# Changing a nanobody against a bacterial HPr domain-containing protein

Target, an HPr domain-containing protein: MTRPSTENDYAERMVEIRHEEGLHMRPAMQFVDCANNFESQISVQKDTQIVDAKSIMQVTMLAATRGTILKCTARGRDAREAVETLAKILEEGIPPDKGQEKSKEKGPKPP

Starting nanobody, numbered sequentially rather than by an antibody scheme: EVQLVESGGGVVQPGGSLRLSCVASRIPIRLLIIAWYRQTPGNQRDWLATILTSGNVVYADSVKGRFTVSRDNAKNTVYLQMNSLRPEDTALYYCRDLFRGYWGQGTLVTVSS

The predicted pose of the binder on its target:
């Protein structure tokens, strides 16, 4: 028997935001950029608020902060991949590239 | 823009091992989210694993325990270590930058006796 089409696969995962910045402008943009590379329909839910993960306006309106519990839901052929990836992004965040910041904390002061 | 080049494909016997490489240019690999996929003729691409900027890896159930992803920031490379290979692992293997959606060109793995 051939495997059925995966076009309506479903996945969901509860996640807590652990990153200090939460889902503010920069982290939200990075999350949405990643979400837009999946084919599935993807939603994020905070309490009764459900938003389209591919809409920066909707995602930022959640005003989700560190410690907020979210439900990430996807429906489509890449639903499992989308949920697993995006939930980790919500949990961990994507720190900005501040290589200079760590150097300043550890580097010697100039003479 | 970012460019991804896969390599390391080849012919291997069942039960064998191969290590694939995904080399990035123009953007440090530590700033990318890289996913591995494979595709057989006439089928859609299957997701295998994703390495996040943190270095944490998520795996598809189909490859857990057999495939391992790692990253070498100095070589700007993500690796896919494939062990206990089976004929059904025969496919074209791709890496992808999940921020920009760019794909590599693919590297062919053939598992046959």
């Amino acid at each position: 028997m051939t495997r059925p089409s995966t076009e309506n696969d479903y996945a969901e995962r509860m996640v807590e935001i652990r990153h200090e910045e939460g889902l503010h402008m920069r982290p939200a943009m990075q999350f949405v950029d990643c979400a837009n590379n999946f084919e599935s329909q993807i939603s994020v839910q905070k309490d009764t608020q459900i938003v389209d993960a591919k809409s920066i306006m909707q995602v930022t309106m959640l005003a989700a902060t560190r410690g907020t519990i979210l439900k990430c839901t996807a429906r489509g052929r890449d639903a499992r991949e989308a949920v697993e990836t995006l939930a980790k992004i919500l949990e961990e965040g994507i720190p900005p590239d501040k290589g200079q910041e760590k150097s300043k904390e550890k580097g010697p002061k100039p003479p | 823009e970012v460019q991804l080049v896969e390599s390391g494909g080849g012919v291997v016997q069942p039960g064998g091992s191969l290590r694939l490489s995904c080399v990035a240019s123009r953007i440090p690999i530590r700033l990318l989210i890289i996913a591995w996929y494979r595709q057989t003729p006439g089928n859609q691409r299957d997701w295998l694993a994703t390495i996040l900027t943190s270095g944490n890896v998520v795996y598809a159930d189909s490859v857990k325990g057999r495939f391992t992803v790692s990253r070498d920031n100095a070589k700007n490379t993500v690796y896919l270590q494939m062990n206990s290979l089976r004929p059904e692992d025969t496919a074209l293997y791709y890496c992808r930058d999940l921020f920009r959606g760019y794909w590599g060109q693919g590297t062919l793995v053939t598992v046959s006796s």

Every structure and binding outcome here comes from prediction, and nothing has been measured.

## 1. Binder positions 31 and 54

The starting design is the first reference. Its CDR1 Leu31 rests against target Asp97, and its CDR2 Ser54 hydrogen-bonds to target Glu92. What is the verdict on changing leucine 31 to glutamine and serine 54 to phenylalanine?

Unfavorable: predicted binding is far weaker, and no reliable pose emerges. Losing the serine's hydroxyl may matter here, but the two changes cannot be separated.

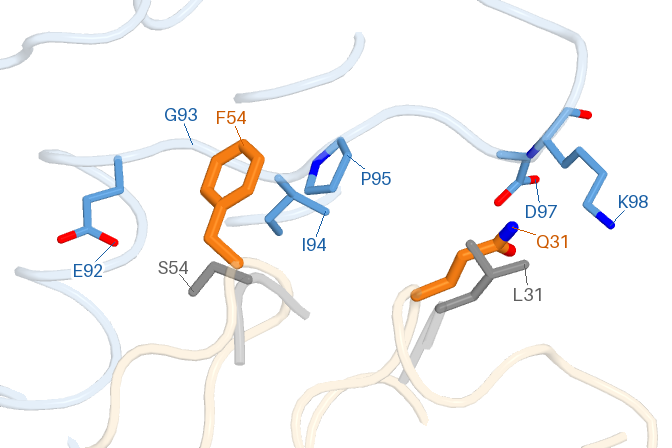
Leucine 31 to glutamine and serine 54 to phenylalanine, with old side chains gray, new ones orange and target residues, including Glu92 and Asp97, blue. Here and below, any dashes link polar atoms that lie close in one sampled model; the text follows the consensus of the predictions, so the two can differ.

## 2. Binder positions 53 and 54

Beside Ser54 and its bond to target Glu92, the binder's Thr53 just grazes target Ile94 and Pro95. Could changing threonine 53 to tyrosine and serine 54 to phenylalanine boost affinity?

No, predicted binding falls sharply. The mutant has no dependable placement, so contacts offer no explanation. Adjacent rings may be hard to accommodate in this version of the binder.

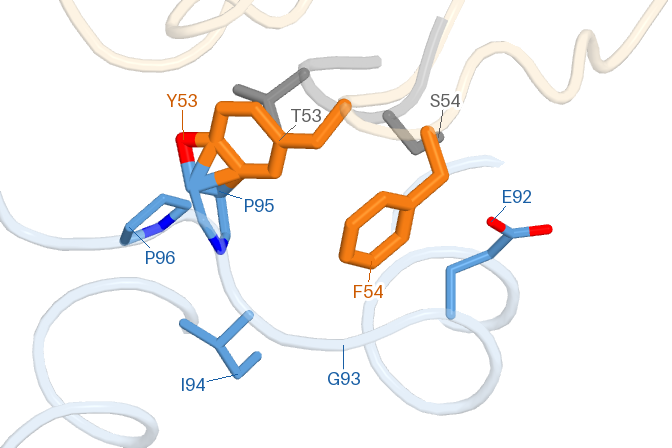
Threonine 53 to tyrosine and serine 54 to phenylalanine, near target Glu92, Ile94 and Pro95.

## 3. Binder positions 53 and 56

Thr53 only brushes the target's Ile94 and Pro95, while Asn56, also in CDR2, hydrogen-bonds to target Glu92. Does changing threonine 53 to tyrosine and asparagine 56 to threonine make the binder stick better?

No, it is predicted to bind much worse. Threonine can still donate a hydrogen bond, but the pose is too uncertain to show whether it does.

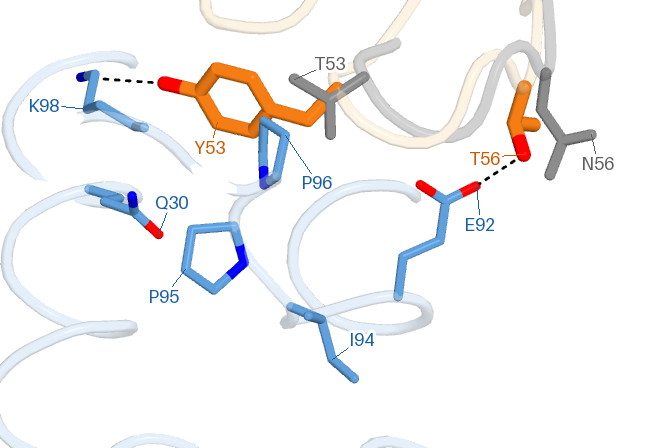
Threonine 53 to tyrosine and asparagine 56 to threonine, near target Glu92, Ile94 and Pro95.

## 4. Binder positions 31 and 54

The binder's Leu31 lies against target Asp97, and Ser54 bonds to target Glu92. What is the verdict on leucine 31 to aspartate with serine 54 to leucine?

Unfavorable: computed binding is far weaker, with no trustworthy pose. Aspartate might repel target Asp97, and leucine has no hydroxyl to offer Glu92, though neither effect is isolated.

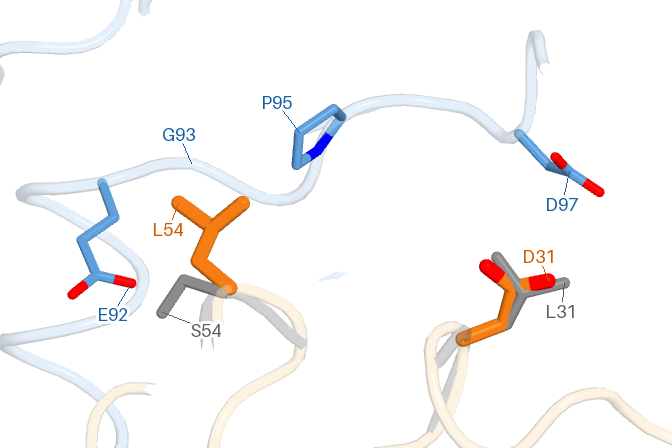
Leucine 31 to aspartate and serine 54 to leucine, overlaid on the reference pose near target Glu92 and Asp97.

## 5. Binder positions 56 and 98

Asn56 hydrogen-bonds to target Glu92, and the backbone of CDR3 Leu98 bonds to target Asn37. Could asparagine 56 to isoleucine with leucine 98 to methionine raise affinity?

No, binding is expected to drop steeply. Met98 keeps the backbone bond and reaches target Phe38, and binder Arg96 gains packing against Asn37. Ile56, however, touches Glu92 without a hydrogen bond. Leaving that carboxylate beside a nonpolar group may outweigh the added packing, although methionine could also contribute. The reference stays.

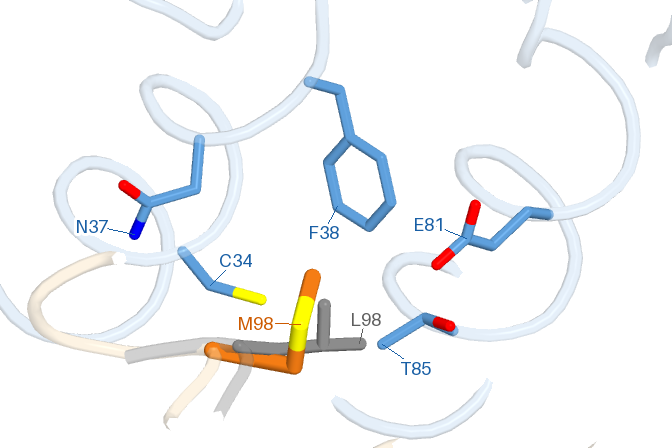
Leucine 98 to methionine, near target Cys34, Asn37 and Phe38.

## 6. Binder position 54

Ser54 still supplies its hydrogen bond to target Glu92. Does serine 54 to phenylalanine, on its own, help the binder stick?

No, modelled binding is much worse, and the binder finds no convincing position. This change alone is enough to upset the starting design, perhaps because it needs the serine's bond or cannot settle the ring.

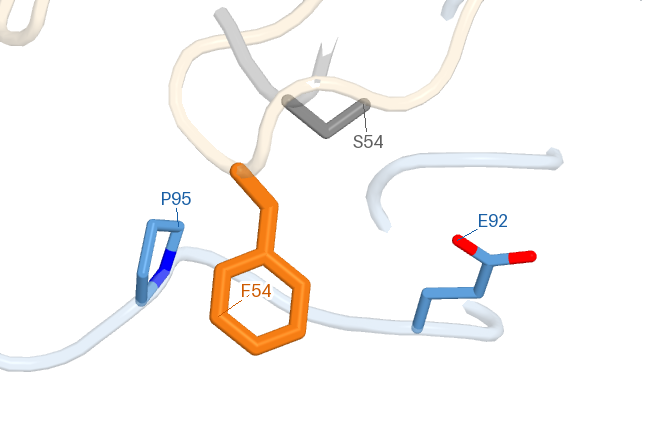
Serine 54 to phenylalanine, near target Glu92 and Pro95.

## 7. Binder position 53

Thr53 makes only glancing contact with target Ile94 and Pro95. What is the verdict on threonine 53 to tyrosine alone?

Unfavorable: far weaker predicted binding, again without a credible pose. Threonine has little contact to lose, so the ring may fit poorly as the starting design sits. Tyrosine could also account for the results of mutants 2 and 3.

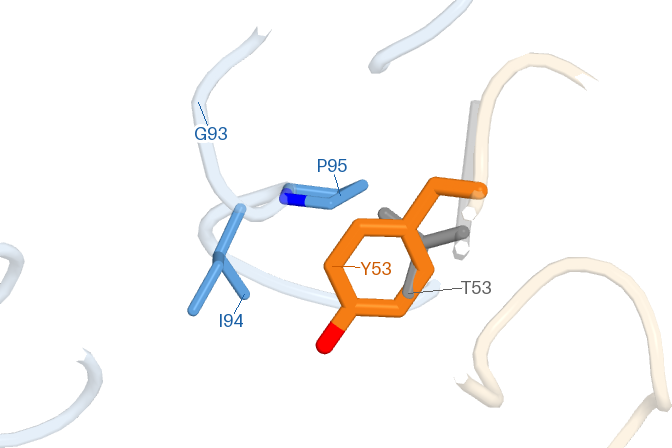
Threonine 53 to tyrosine, near target Gly93, Ile94 and Pro95.

## 8. Binder positions 52 and 99

CDR2 Leu52 leans on target Lys88. CDR3 Phe99 contacts target Gln30 and Ile94, and its backbone bonds to Asn37. Could leucine 52 to alanine with phenylalanine 99 to leucine boost affinity?

No, a large loss is predicted, and the pose becomes uncertain. Both side chains shrink. Alanine may be too short to cover lysine's hydrocarbon stem, but its share of the loss is unknown.

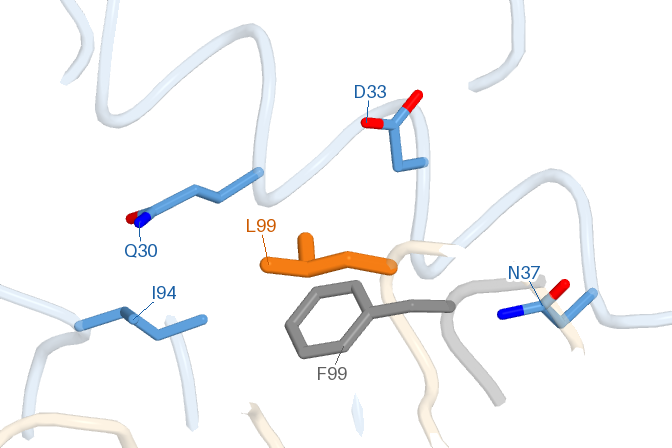
Phenylalanine 99 to leucine, near target Gln30, Asn37 and Ile94.

## 9. Binder positions 56 and 99

Asn56 bonds to target Glu92, while Phe99 touches target Gln30 and Ile94 and bonds through its backbone to Asn37. Does asparagine 56 to threonine with phenylalanine 99 to valine make the binder stick better?

Yes, predicted binding improves, and this mutant becomes the reference. Thr56 keeps the Glu92 bond and adds packing on target Lys88, plausibly because it offers both a hydroxyl and a methyl group. Val99 retains the backbone bond but gives up the ring's contacts, and binder Ile33 now reaches Ile94. The gain belongs to the pair.

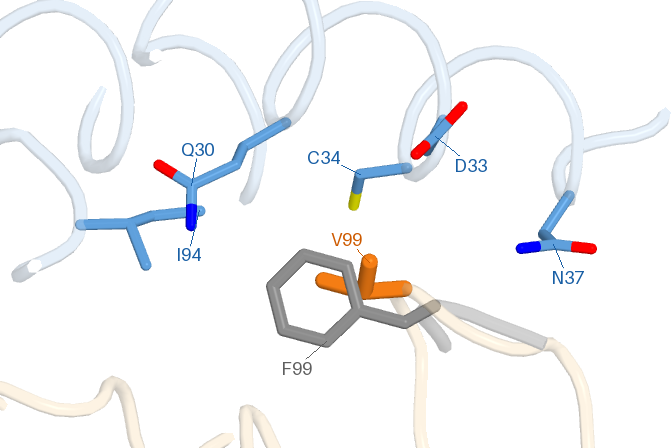
Phenylalanine 99 to valine, near target Gln30, Asn37 and Ile94.

## 10. Binder positions 30 and 33

In the reference's CDR1, Arg30 has no lasting target contact, and Ile33 sits against target Ile89 and Ile94. What is the verdict on arginine 30 to tyrosine with isoleucine 33 to tryptophan?

Unfavorable: predicted binding is weaker. Tyr30 finds no steady partner either. Trp33 keeps both isoleucine contacts and adds target Gln30 and Cys34, but the binder shifts. The large ring may push it out of a better fit, so extra contact need not help.

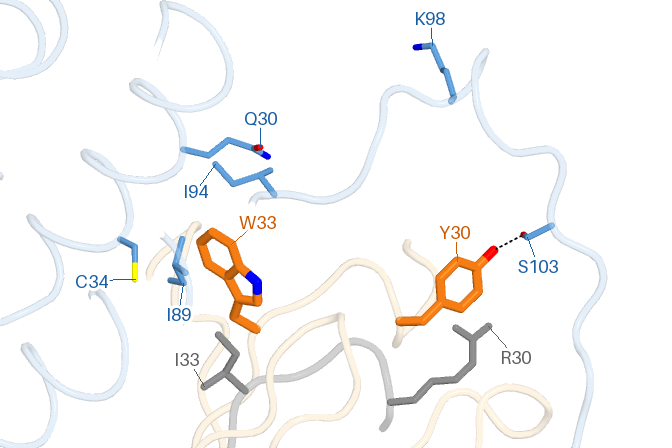
Isoleucine 33 to tryptophan and arginine 30 to tyrosine, with target Gln30, Cys34, Ile89 and Ile94.

## 11. Binder position 54

The reference, now carrying Thr56 and Val99, still bonds to target Glu92 through Ser54. Could serine 54 to phenylalanine boost affinity here?

Yes, stronger binding is predicted, and the change is carried forward. Phe54 trades the bond for packing against target Glu92, Ile94 and Pro95. Binder Leu31 also meets Pro95, while Ile33 loses Ile94. The ring probably suits this nonpolar stretch of loop. The contrast with mutant 6 suggests that Thr56, Val99 or both allow it to settle there.

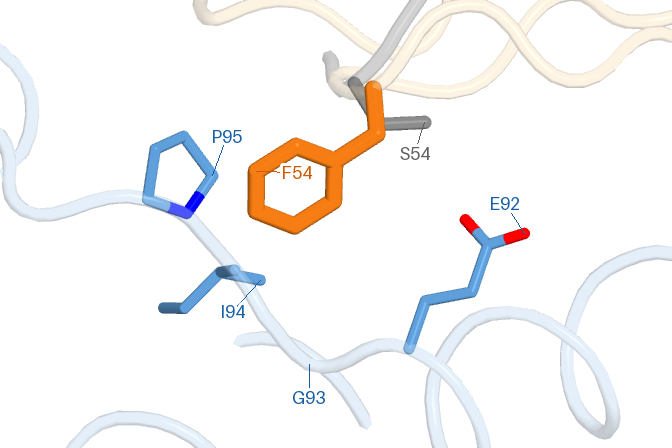
Serine 54 to phenylalanine, near target Glu92, Ile94 and Pro95.

## 12. Binder positions 33 and 101

Ile33 now rests on target Ile89, and CDR3 Gly101 skims target Asn37. Does isoleucine 33 to valine with glycine 101 to alanine tighten binding?

No, the prediction is much worse. Val33 touches Ile94 instead of Ile89, and Ala101 still only skims Asn37. Binder Val99 loses its backbone bond to Asn37, and Leu31 leaves target Pro95. Alanine may restrict a backbone shape that glycine permits, though the pairing leaves this unproven.

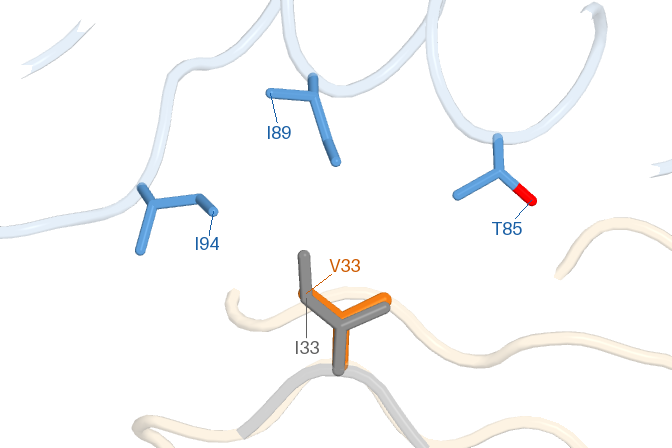
Isoleucine 33 to valine, near target Thr85, Ile89 and Ile94.

## 13. Binder positions 98 and 102

In CDR3, Leu98 bonds through its backbone to target Asn37, while Tyr102 has no persistent target contact. What is the verdict on leucine 98 to asparagine with tyrosine 102 to arginine?

Unfavorable: far weaker computed binding, with no reliable pose. Polar asparagine may suit the surroundings of target Cys34 and Phe38 poorly, or arginine may disturb the binder's loop.

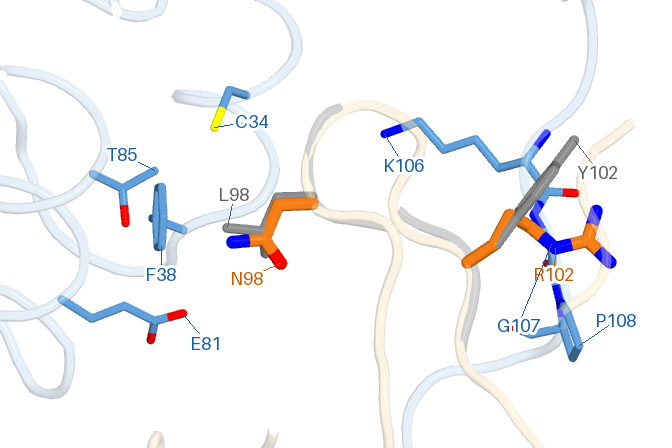
Leucine 98 to asparagine and tyrosine 102 to arginine, overlaid on the reference pose with target Cys34, Phe38 and Lys106.

## 14. Binder position 56

Thr56 touches target Lys88 and hydrogen-bonds to Glu92. Could threonine 56 to asparagine, restoring the original residue, raise affinity?

No, predicted binding falls sharply. Asn56 keeps the Glu92 bond but loses Lys88, and binder Leu31 parts from target Pro95. This single change shows that threonine matters in this reference, probably because its branched side chain packs as well as bonds.

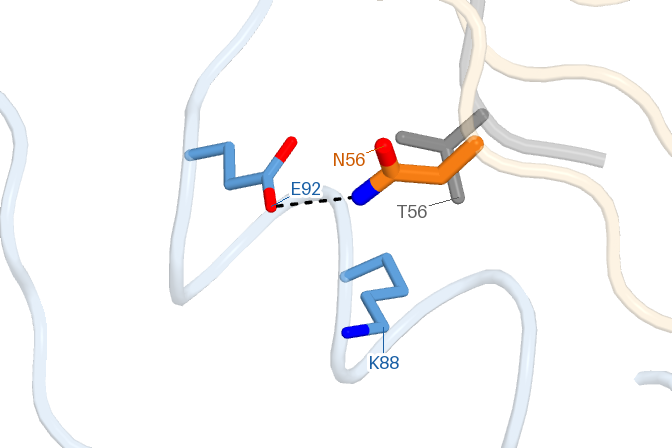
Threonine 56 to asparagine, beside target Lys88 and Glu92.

## 15. Binder position 98

Leu98 holds target Asn37 through a backbone hydrogen bond. Does leucine 98 to valine make the binder stick better?

No, it is expected to bind far worse, although that bond survives. Binder Ile33 gains target Ile94 and Val99 gains Cys34, but Thr56 loses Lys88. The shorter side chain may seat the binder differently, at a cost to CDR2.

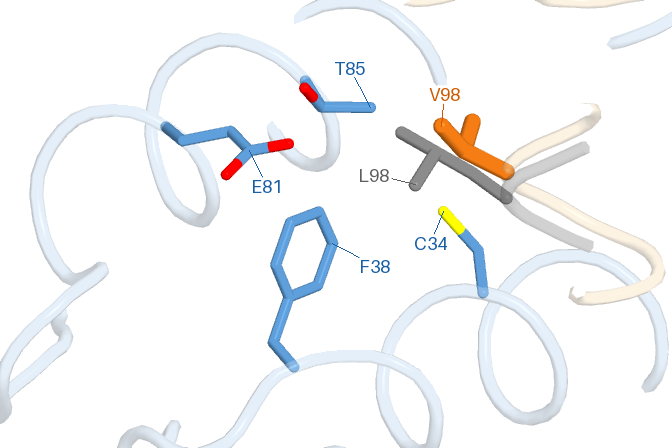
Leucine 98 to valine, near target Cys34, Phe38 and Thr85.

## 16. Binder positions 33 and 53

In the reference, Ile33 contacts target Ile89, and Thr53 lies against target Pro95. What is the verdict on isoleucine 33 to valine with threonine 53 to tyrosine?

Favorable: predicted binding is stronger, and both changes are kept. Val33 only brushes target Thr85. Tyr53 covers Ile94 and Pro95 and hydrogen-bonds to target Gln30, a role suited to a ring with a polar tip. The smaller residues at 33 and 99 may leave it room that mutant 7 lacks, but neither new change is tested alone in this setting.

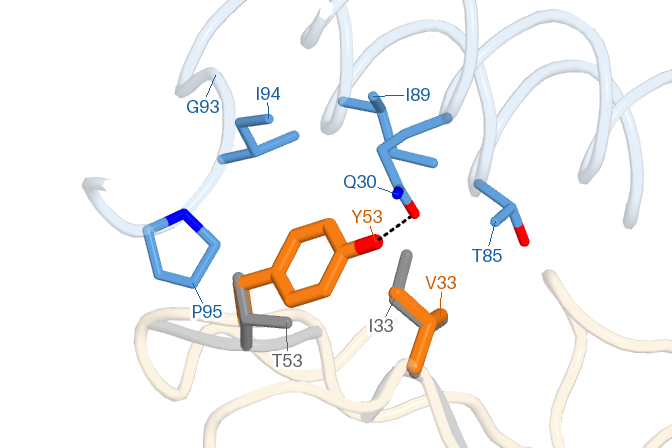
Threonine 53 to tyrosine and isoleucine 33 to valine, with target Gln30, Thr85, Ile94 and Pro95.

## What this target wants from a binder

Mutant 16 is the best design overall, with a confidently modelled interface and far stronger predicted binding than the start. It carries Val33, Tyr53, Phe54, Thr56 and Val99.

Final sequence: EVQLVESGGGVVQPGGSLRLSCVASRIPIRLLVIAWYRQTPGNQRDWLATILYFGTVVYADSVKGRFTVSRDNAKNTVYLQMNSLRPEDTALYYCRDLVRGYWGQGTLVTVSS

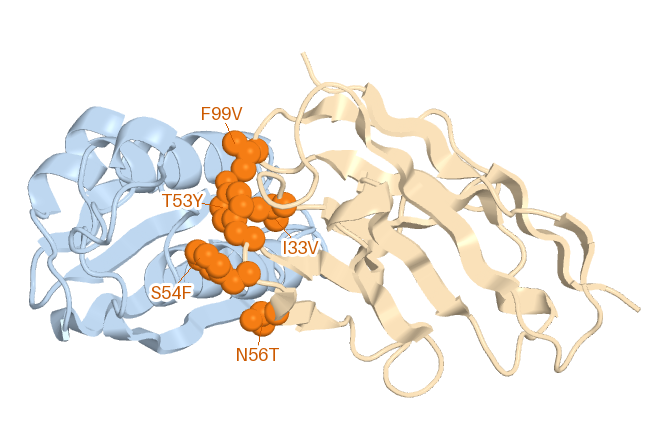
The final complex, with the target pale blue, the binder pale orange and side chains that differ from the start as orange spheres.

The predictions favor nonpolar cover for the target's Ile94 and Pro95 loop, supplied by aromatic rings at binder positions 53 and 54, with Leu31 also on Pro95. Both rings fail in the starting design and help only in designs that already have Thr56 and Val99.

Along the target's helices, they favor a small side chain at binder position 56 that both bonds to Glu92 and packs on Lys88. Binder Leu52 also rests on Lys88, and Val58 on Glu84. In CDR3, binder Arg96 bonds to the backbone of target Asn37, while the backbones of Leu98 and Val99 bond to the same residue. Leucine remains preferred at 98, where it also meets target Thr85.

In the binder's framework, Tyr37 and Gln44 hydrogen-bond to target Glu81 and Arg77 respectively, and Trp47 lies against Glu81 and Glu84. These positions are never varied, so their preferences are untested.

The predictions argue against asparagine at binder position 56 and valine at 98. Less certainly, since each comes paired with another change, they disfavor tryptophan at 33, alanine at 52 or 101, isoleucine at 56, and methionine or asparagine at 98.